The target was a SAM domain-containing protein from Prostigmata.

Target sequence: MINREGSTASQSEKKGPKHVVNWNNGDVMKWLKRHCEEYYGLYGHLFLEHEITGRSLVRISEVTLRRMGITDPQHRDEICRIIFKLKLKSDIPELLDLEKKSEH

Starting binder sequence: DIDKEYELLKEAIKLAEKTKKKVEEKIEEEDDEGLEIYERAIEIISEHVSELEEFMKKGAMSEKEVREIIRSLLQLVEGVEKQLEEVEEESDD

Backbone model:
């Protein structure tokens, strides 16, 4: 039961927001399905087969996607674009969390 | 239309470079570990600005996407500048 902010992390120890670099493959697959439905259908099996984690995801380039078997250059460009936007979105909260002293 | 986005990008580049220099000067003046957070922040923002510029040169991004991302990046740079100014106004570390 959630009754107070901050007291919901009892069993998993730490539940705080996850920067994309800390995602496991399951997190990546969930993101792909939710935010890239078309590419999940077309290429989800490749992200699963290659066990793409968040660390791998943030390093993906067009060349990486081609080596994974994504042959359509426009799809590769679009996927890279979506990943770029994801990286930006993950960095924003940490950048905003720089409030004075930044308590960390 | 894309010309407007290039003008905004140039503004973002200028502001990021200006802010980076401010952070570097502050670090040299104060030798304060708390300021390194702002240095890291502006480096991350600068990397995103550079990546956006590359997507724009390839024509791989729509004008609307470019505009939205530039606005986000400008807001982040302005946020870092504001934090630096607040450090100056309140008290030095």

All structures here were computed rather than measured, as was every verdict on whether a swap strengthened, weakened or maintained binding.

We began with Glu51→Thr, in the binder's second helix. The glutamate had rested on the target's Phe84 and formed a salt bridge with its Lys87. The swap was predicted to be advantageous, and it became the baseline. Threonine gave up the bridge but stayed against Phe84, while binder Leu73 reached target Leu88. Perhaps a compact side chain suited the aromatic ring better than a long, charged one.

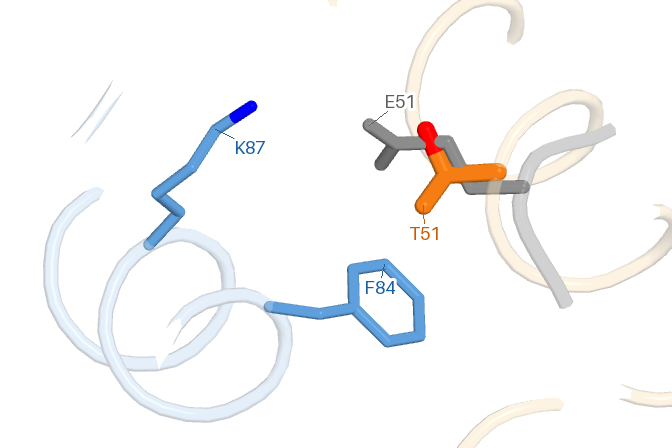
Binder Glu51→Thr beside target Phe84 and Lys87, with the old side chain gray, the new one orange and the target's residues blue. In every panel, a dashed line is a polar contact in that particular model; only those that persist from model to model count as bonds in the text.

Next came Ile45→Leu + Leu76→Pro. Ile45, in the second helix, had touched the target's Leu95, and Leu76, in the third, had covered its Ile92, Leu95 and Leu96. The pair was predicted to be severely damaging. The new leucine only grazed Leu95, and the proline lost Ile92. Proline lacks the backbone hydrogen a helix needs, making it the likelier culprit, though it was not tested alone.

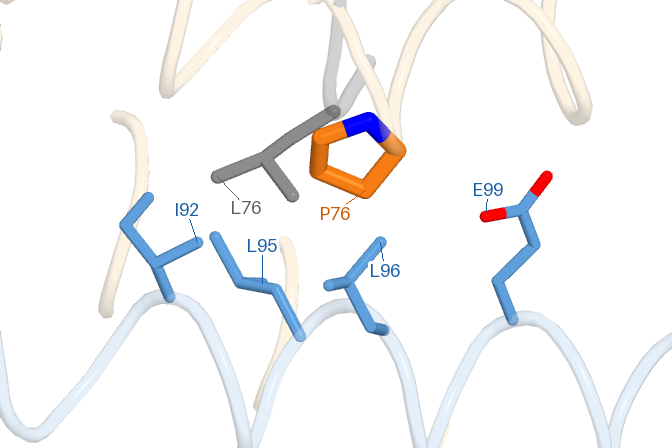
Binder Leu76→Pro with target Ile92, Leu95, Leu96 and Glu99.

In Phe55→Thr + Gln83→His, the swaps lay at opposite ends of the interface. Phe55, in the second helix, had lain across the target's Cys80, Arg81 and Phe84. Gln83, in the third, had met target Leu98, Glu99 and Ser102, hydrogen-bonding to the serine. The prediction called this step damaging. Threonine reached only Arg81, and histidine merely brushed Glu99 and Ser102. Either the lost ring or the lost hydrogen bond could have been responsible.

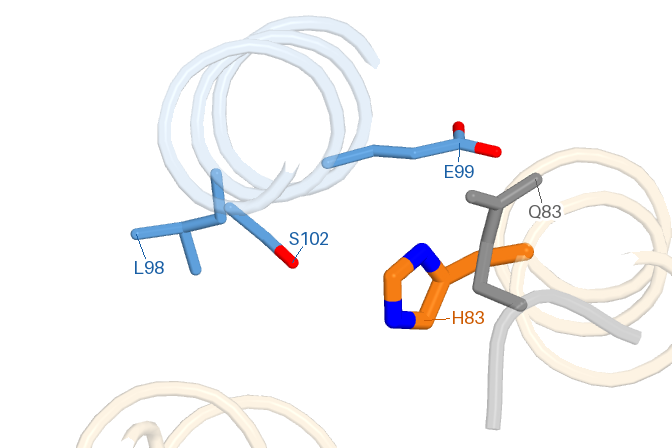
Binder Gln83→His with target Leu98, Glu99 and Ser102.

Tyr38→Thr + Leu52→Ile changed the binder's second helix, where the tyrosine had skimmed target Leu98 and the leucine had leaned on target Phe84. Together they were predicted to be highly damaging. No reliable bound arrangement emerged, so there were no new contacts to inspect. Both new side chains branch close to the backbone, which may have strained the helix.

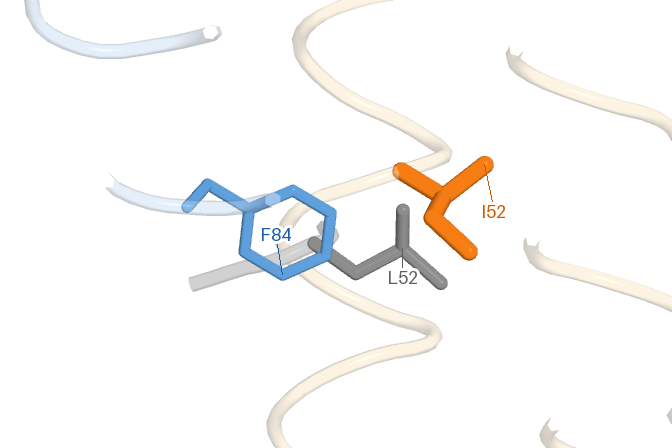
Binder Leu52→Ile next to target Phe84.

We moved to the third helix for Glu65→Ala + Ile69→Tyr. Glu65 had formed salt bridges with the target's Arg81 and Lys85, and Ile69 had sat against its Phe84 and Leu88. This was predicted to be very damaging, and the binder could not be placed with confidence. Alanine cannot pair with a positive charge, and tyrosine may have been too bulky for the isoleucine's space.

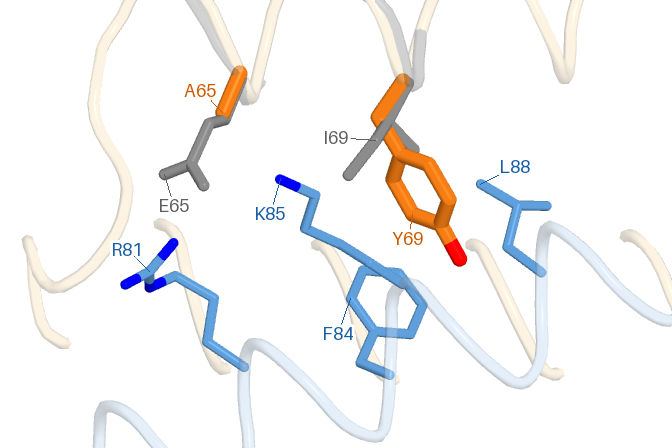
Binder Glu65→Ala + Ile69→Tyr, laid onto the earlier design's pose, with target Arg81, Phe84, Lys85 and Leu88.

The following step was Ala41→Leu + Glu65→Ala. Ala41, in the second helix, had only just reached the target's Leu95 and Leu98, while Glu65 had paired with its Arg81 and Lys85. The combination was predicted to be strongly damaging, again leaving the binder's position uncertain. Sharing Glu65→Ala with the previous step cast suspicion on the missing negative charge, although each time another swap could have done the harm.

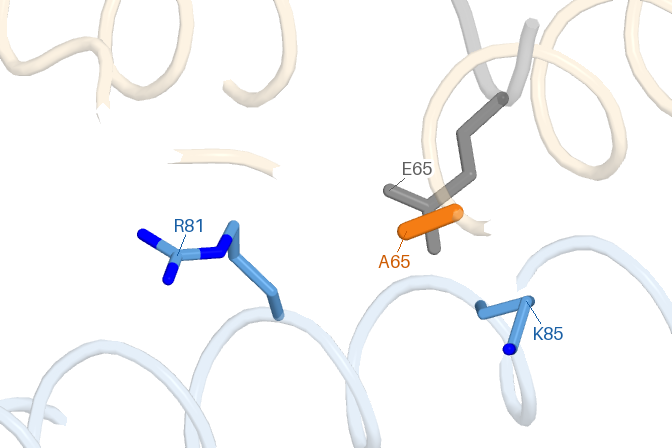
Binder Glu65→Ala with target Arg81 and Lys85.

Then came His48→Asn + Thr51→Glu. His48, midway along the second helix, had nestled among the target's Phe84, Lys87 and Leu88 and hydrogen-bonded to its Asp91. Thr51 had touched Phe84. Damaging was the predicted verdict. Asparagine kept the hydrogen bond but lost Lys87, while glutamate regained its salt bridge and binder Leu73 left target Leu88. Since this reversed the first step, the glutamate plausibly bore some of the cost.

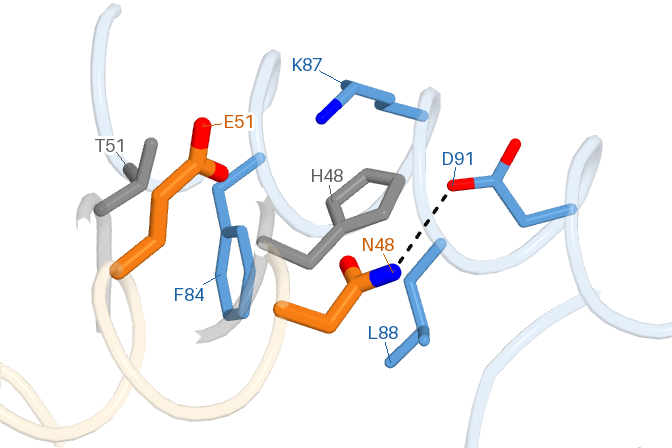
Binder His48→Asn + Thr51→Glu with target Phe84, Lys87, Leu88 and Asp91.

His48→Gln, on its own, replaced the same histidine, with its packing on target Phe84, Lys87 and Leu88 and its bond to Asp91. The swap was predicted to be severely damaging, and no dependable complex was obtained. Glutamine can donate a hydrogen bond too, so I would infer that reach and shape mattered here as well as polarity.

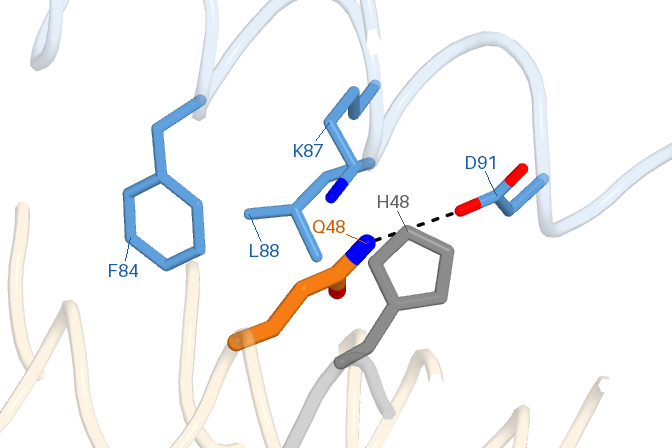
Binder His48→Gln with target Phe84, Lys87, Leu88 and Asp91.

Asp31→Asn lay in a binder loop, where the aspartate had made no lasting contact with the target. It was predicted to be tolerated, with essentially no change, and the baseline stayed. Asparagine made no lasting contact either, so the charge there seemed to matter little.

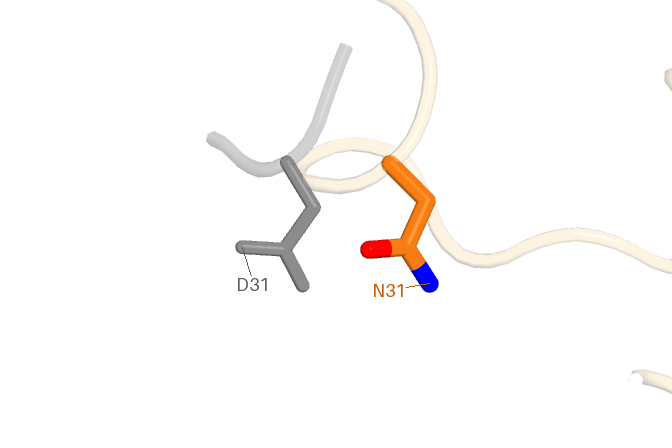
Binder Asp31→Asn, with no target residue near enough to draw.

With Ala41→Met + Ala60→Thr, two small side chains grew. Ala41 had skimmed the target's Leu95 and Leu98, and Ala60, in the loop between the second and third helices, had grazed its Arg81. This step was predicted to be advantageous and became the new baseline. Methionine only brushed Leu95, but threonine hydrogen-bonded to target Asp77 and Arg81. Salt bridges also appeared from binder Arg40 to target Glu94 and from binder Glu68 to target Lys85, while some nonpolar contacts slipped away. The threonine's hydroxyl offered an appealing explanation, but neither swap was tested separately.

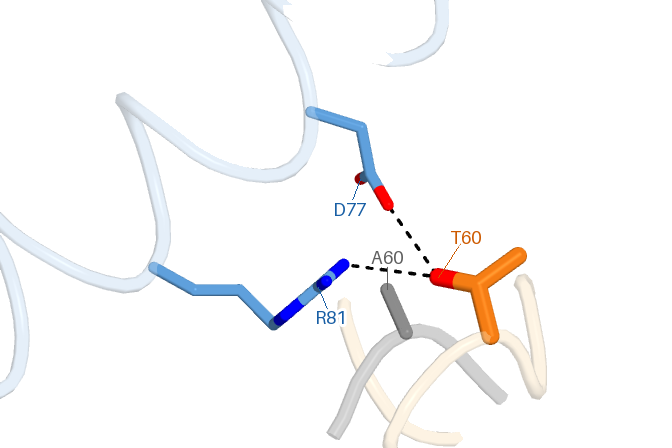
Binder Ala60→Thr with target Asp77 and Arg81.

On that baseline came His48→Asn + Thr51→Ile. As before, the histidine had touched target Phe84, Lys87 and Leu88 and bonded to Asp91, and the threonine had touched Phe84. Predicted binding was about level, so the pair was tolerated but not adopted. Asparagine held Asp91, Phe84 and Leu88, and isoleucine stayed on Phe84. This suggested that asparagine could stand in for histidine, and that position 51 preferred an uncharged, branched side chain, though the two swaps might have offset each other.

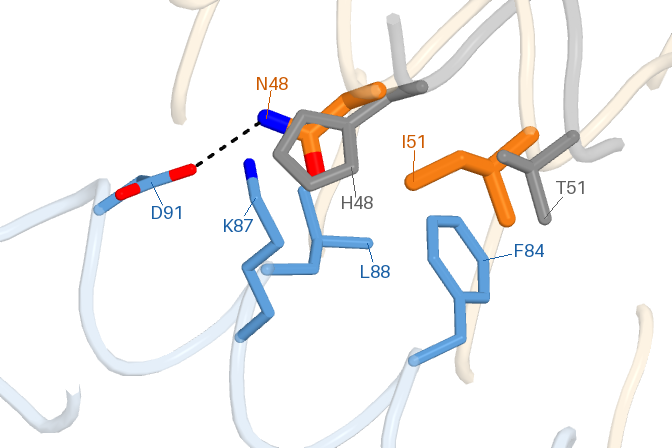
Binder His48→Asn + Thr51→Ile with target Phe84, Lys87, Leu88 and Asp91.

Phe55→Ala + Glu86→Asp shortened two side chains. Phe55 had covered the target's Cys80, Arg81 and Phe84, and Glu86, in the third helix, had sat against the like-charged target Glu99. The predicted effect was heavily damaging. Alanine made no stable contact, while aspartate remained near Glu99. Both steps that removed Phe55 had fared worse, pointing to a need for its broad ring, although both included another swap.

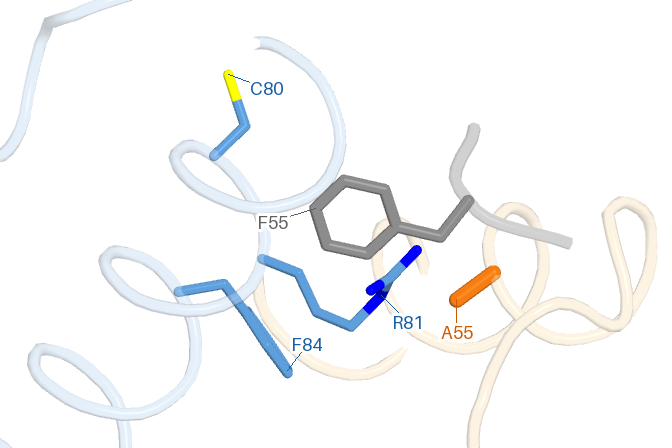
Binder Phe55→Ala with target Cys80, Arg81 and Phe84.

Next was Gln83→Ile. In this baseline the glutamine had hydrogen-bonded to the backbone of target Leu95 and touched Leu98 and Glu99. The swap was predicted to be tolerated, leaving binding about the same, and it was not kept. Isoleucine settled against target Leu95, Leu96 and Glu99, so nonpolar packing may have compensated for the hydrogen bond.

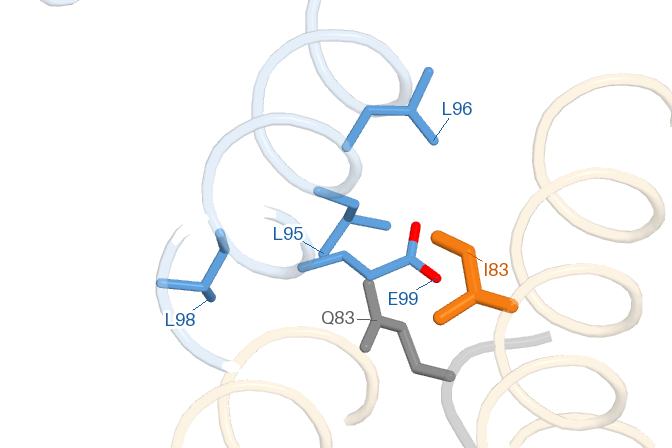
Binder Gln83→Ile with target Leu95, Leu96, Leu98 and Glu99.

In Leu52→His + Ser72→Leu, the old leucine had rested on the target's Phe84, and the serine, in the third helix, on its Leu88. The prediction found this advantageous, and both swaps entered the baseline. Histidine only grazed Leu88, whereas the new leucine spread over target Lys85, Leu88, Lys89 and Ile92. Binder Leu73 also gained Leu88, though His48 lost Phe84 and Glu65 lost its bridge to Lys85. Leucine suits both nonpolar residues and the hydrocarbon stems of lysines, so it probably filled space that serine had left open, but the credit belonged to the pair.

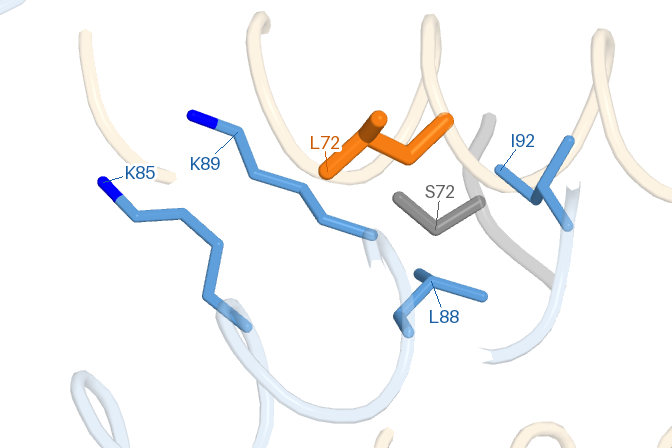
Binder Ser72→Leu with target Lys85, Leu88, Lys89 and Ile92.

Ile13→Val took us to the binder's first helix, where the isoleucine had no persistent contact with the target. The swap was predicted to be severely damaging. Valine made no such contact either, and the scattered gains and losses elsewhere did not explain the result. The smaller side chain may have loosened the binder's own fold.

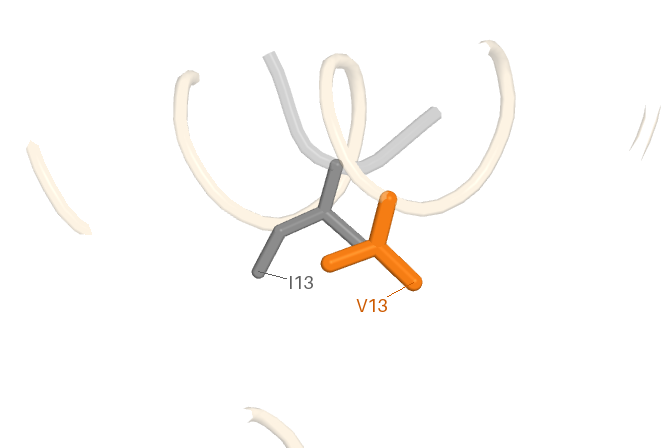
Binder Ile13→Val, with no target residue near enough to draw.

Asp31→Ser returned to the loop aspartate that had stayed clear of the target. It was predicted to be tolerated, with no real gain or loss, and the baseline stood. Serine also stayed clear, which fitted a position with little role in recognition.

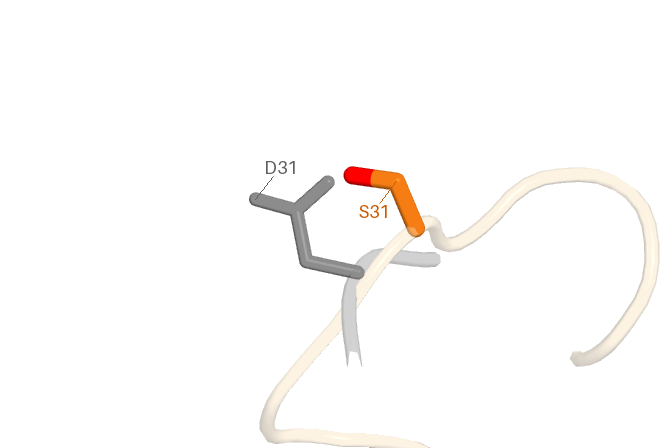
Binder Asp31→Ser, with no target residue near enough to draw.

The best design therefore carried Ala41→Met + Glu51→Thr + Leu52→His + Ala60→Thr + Ser72→Leu. It was predicted to bind far better than the starting design, through a confidently modelled interface.

Final binder sequence: DIDKEYELLKEAIKLAEKTKKKVEEKIEEEDDEGLEIYERMIEIISEHVSTHEEFMKKGTMSEKEVREIIRLLLQLVEGVEKQLEEVEEESDD

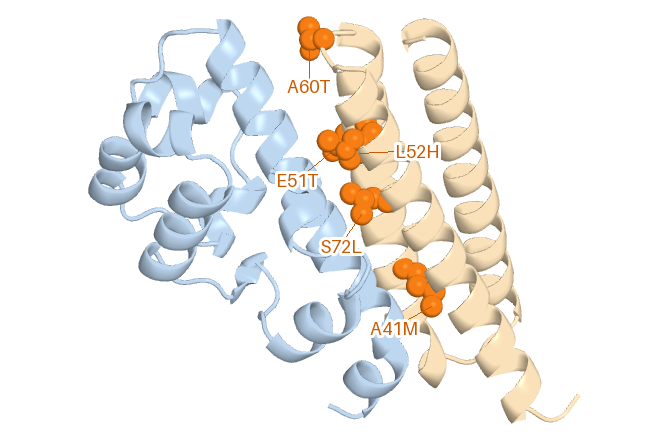
The whole final complex, with the target pale blue, the binder pale orange and the side chains that differ from the start as orange spheres.

So what did this target want? The predictions favored nonpolar cover along its helical stripe of Phe84, Leu88, Ile92, Leu95 and Leu98. On the binder, that meant an aromatic ring at 55, an uncharged, branched residue at 51 and leucines at 72, 73 and 76, supported by Ile37, Met41 and Ile44. Position 48 called for histidine, or possibly asparagine, to bond with target Asp91. Around the stripe, the favored design set Thr60 against target Asp77 and Arg81, glutamates at 65 and 68 against target Arg81 and Lys85, and Arg40 against target Glu94. Binder position 83 accepted glutamine or isoleucine, and position 31 accepted both small polar replacements.

The predictions argued most directly against glutamine at binder position 48, glutamate at 51 and valine in place of Ile13, even though that residue lay off the interface. On the weaker evidence of paired swaps, they also favored keeping Phe55 large, retaining the charge of Glu65, avoiding tyrosine at 69 and keeping proline out of the third helix.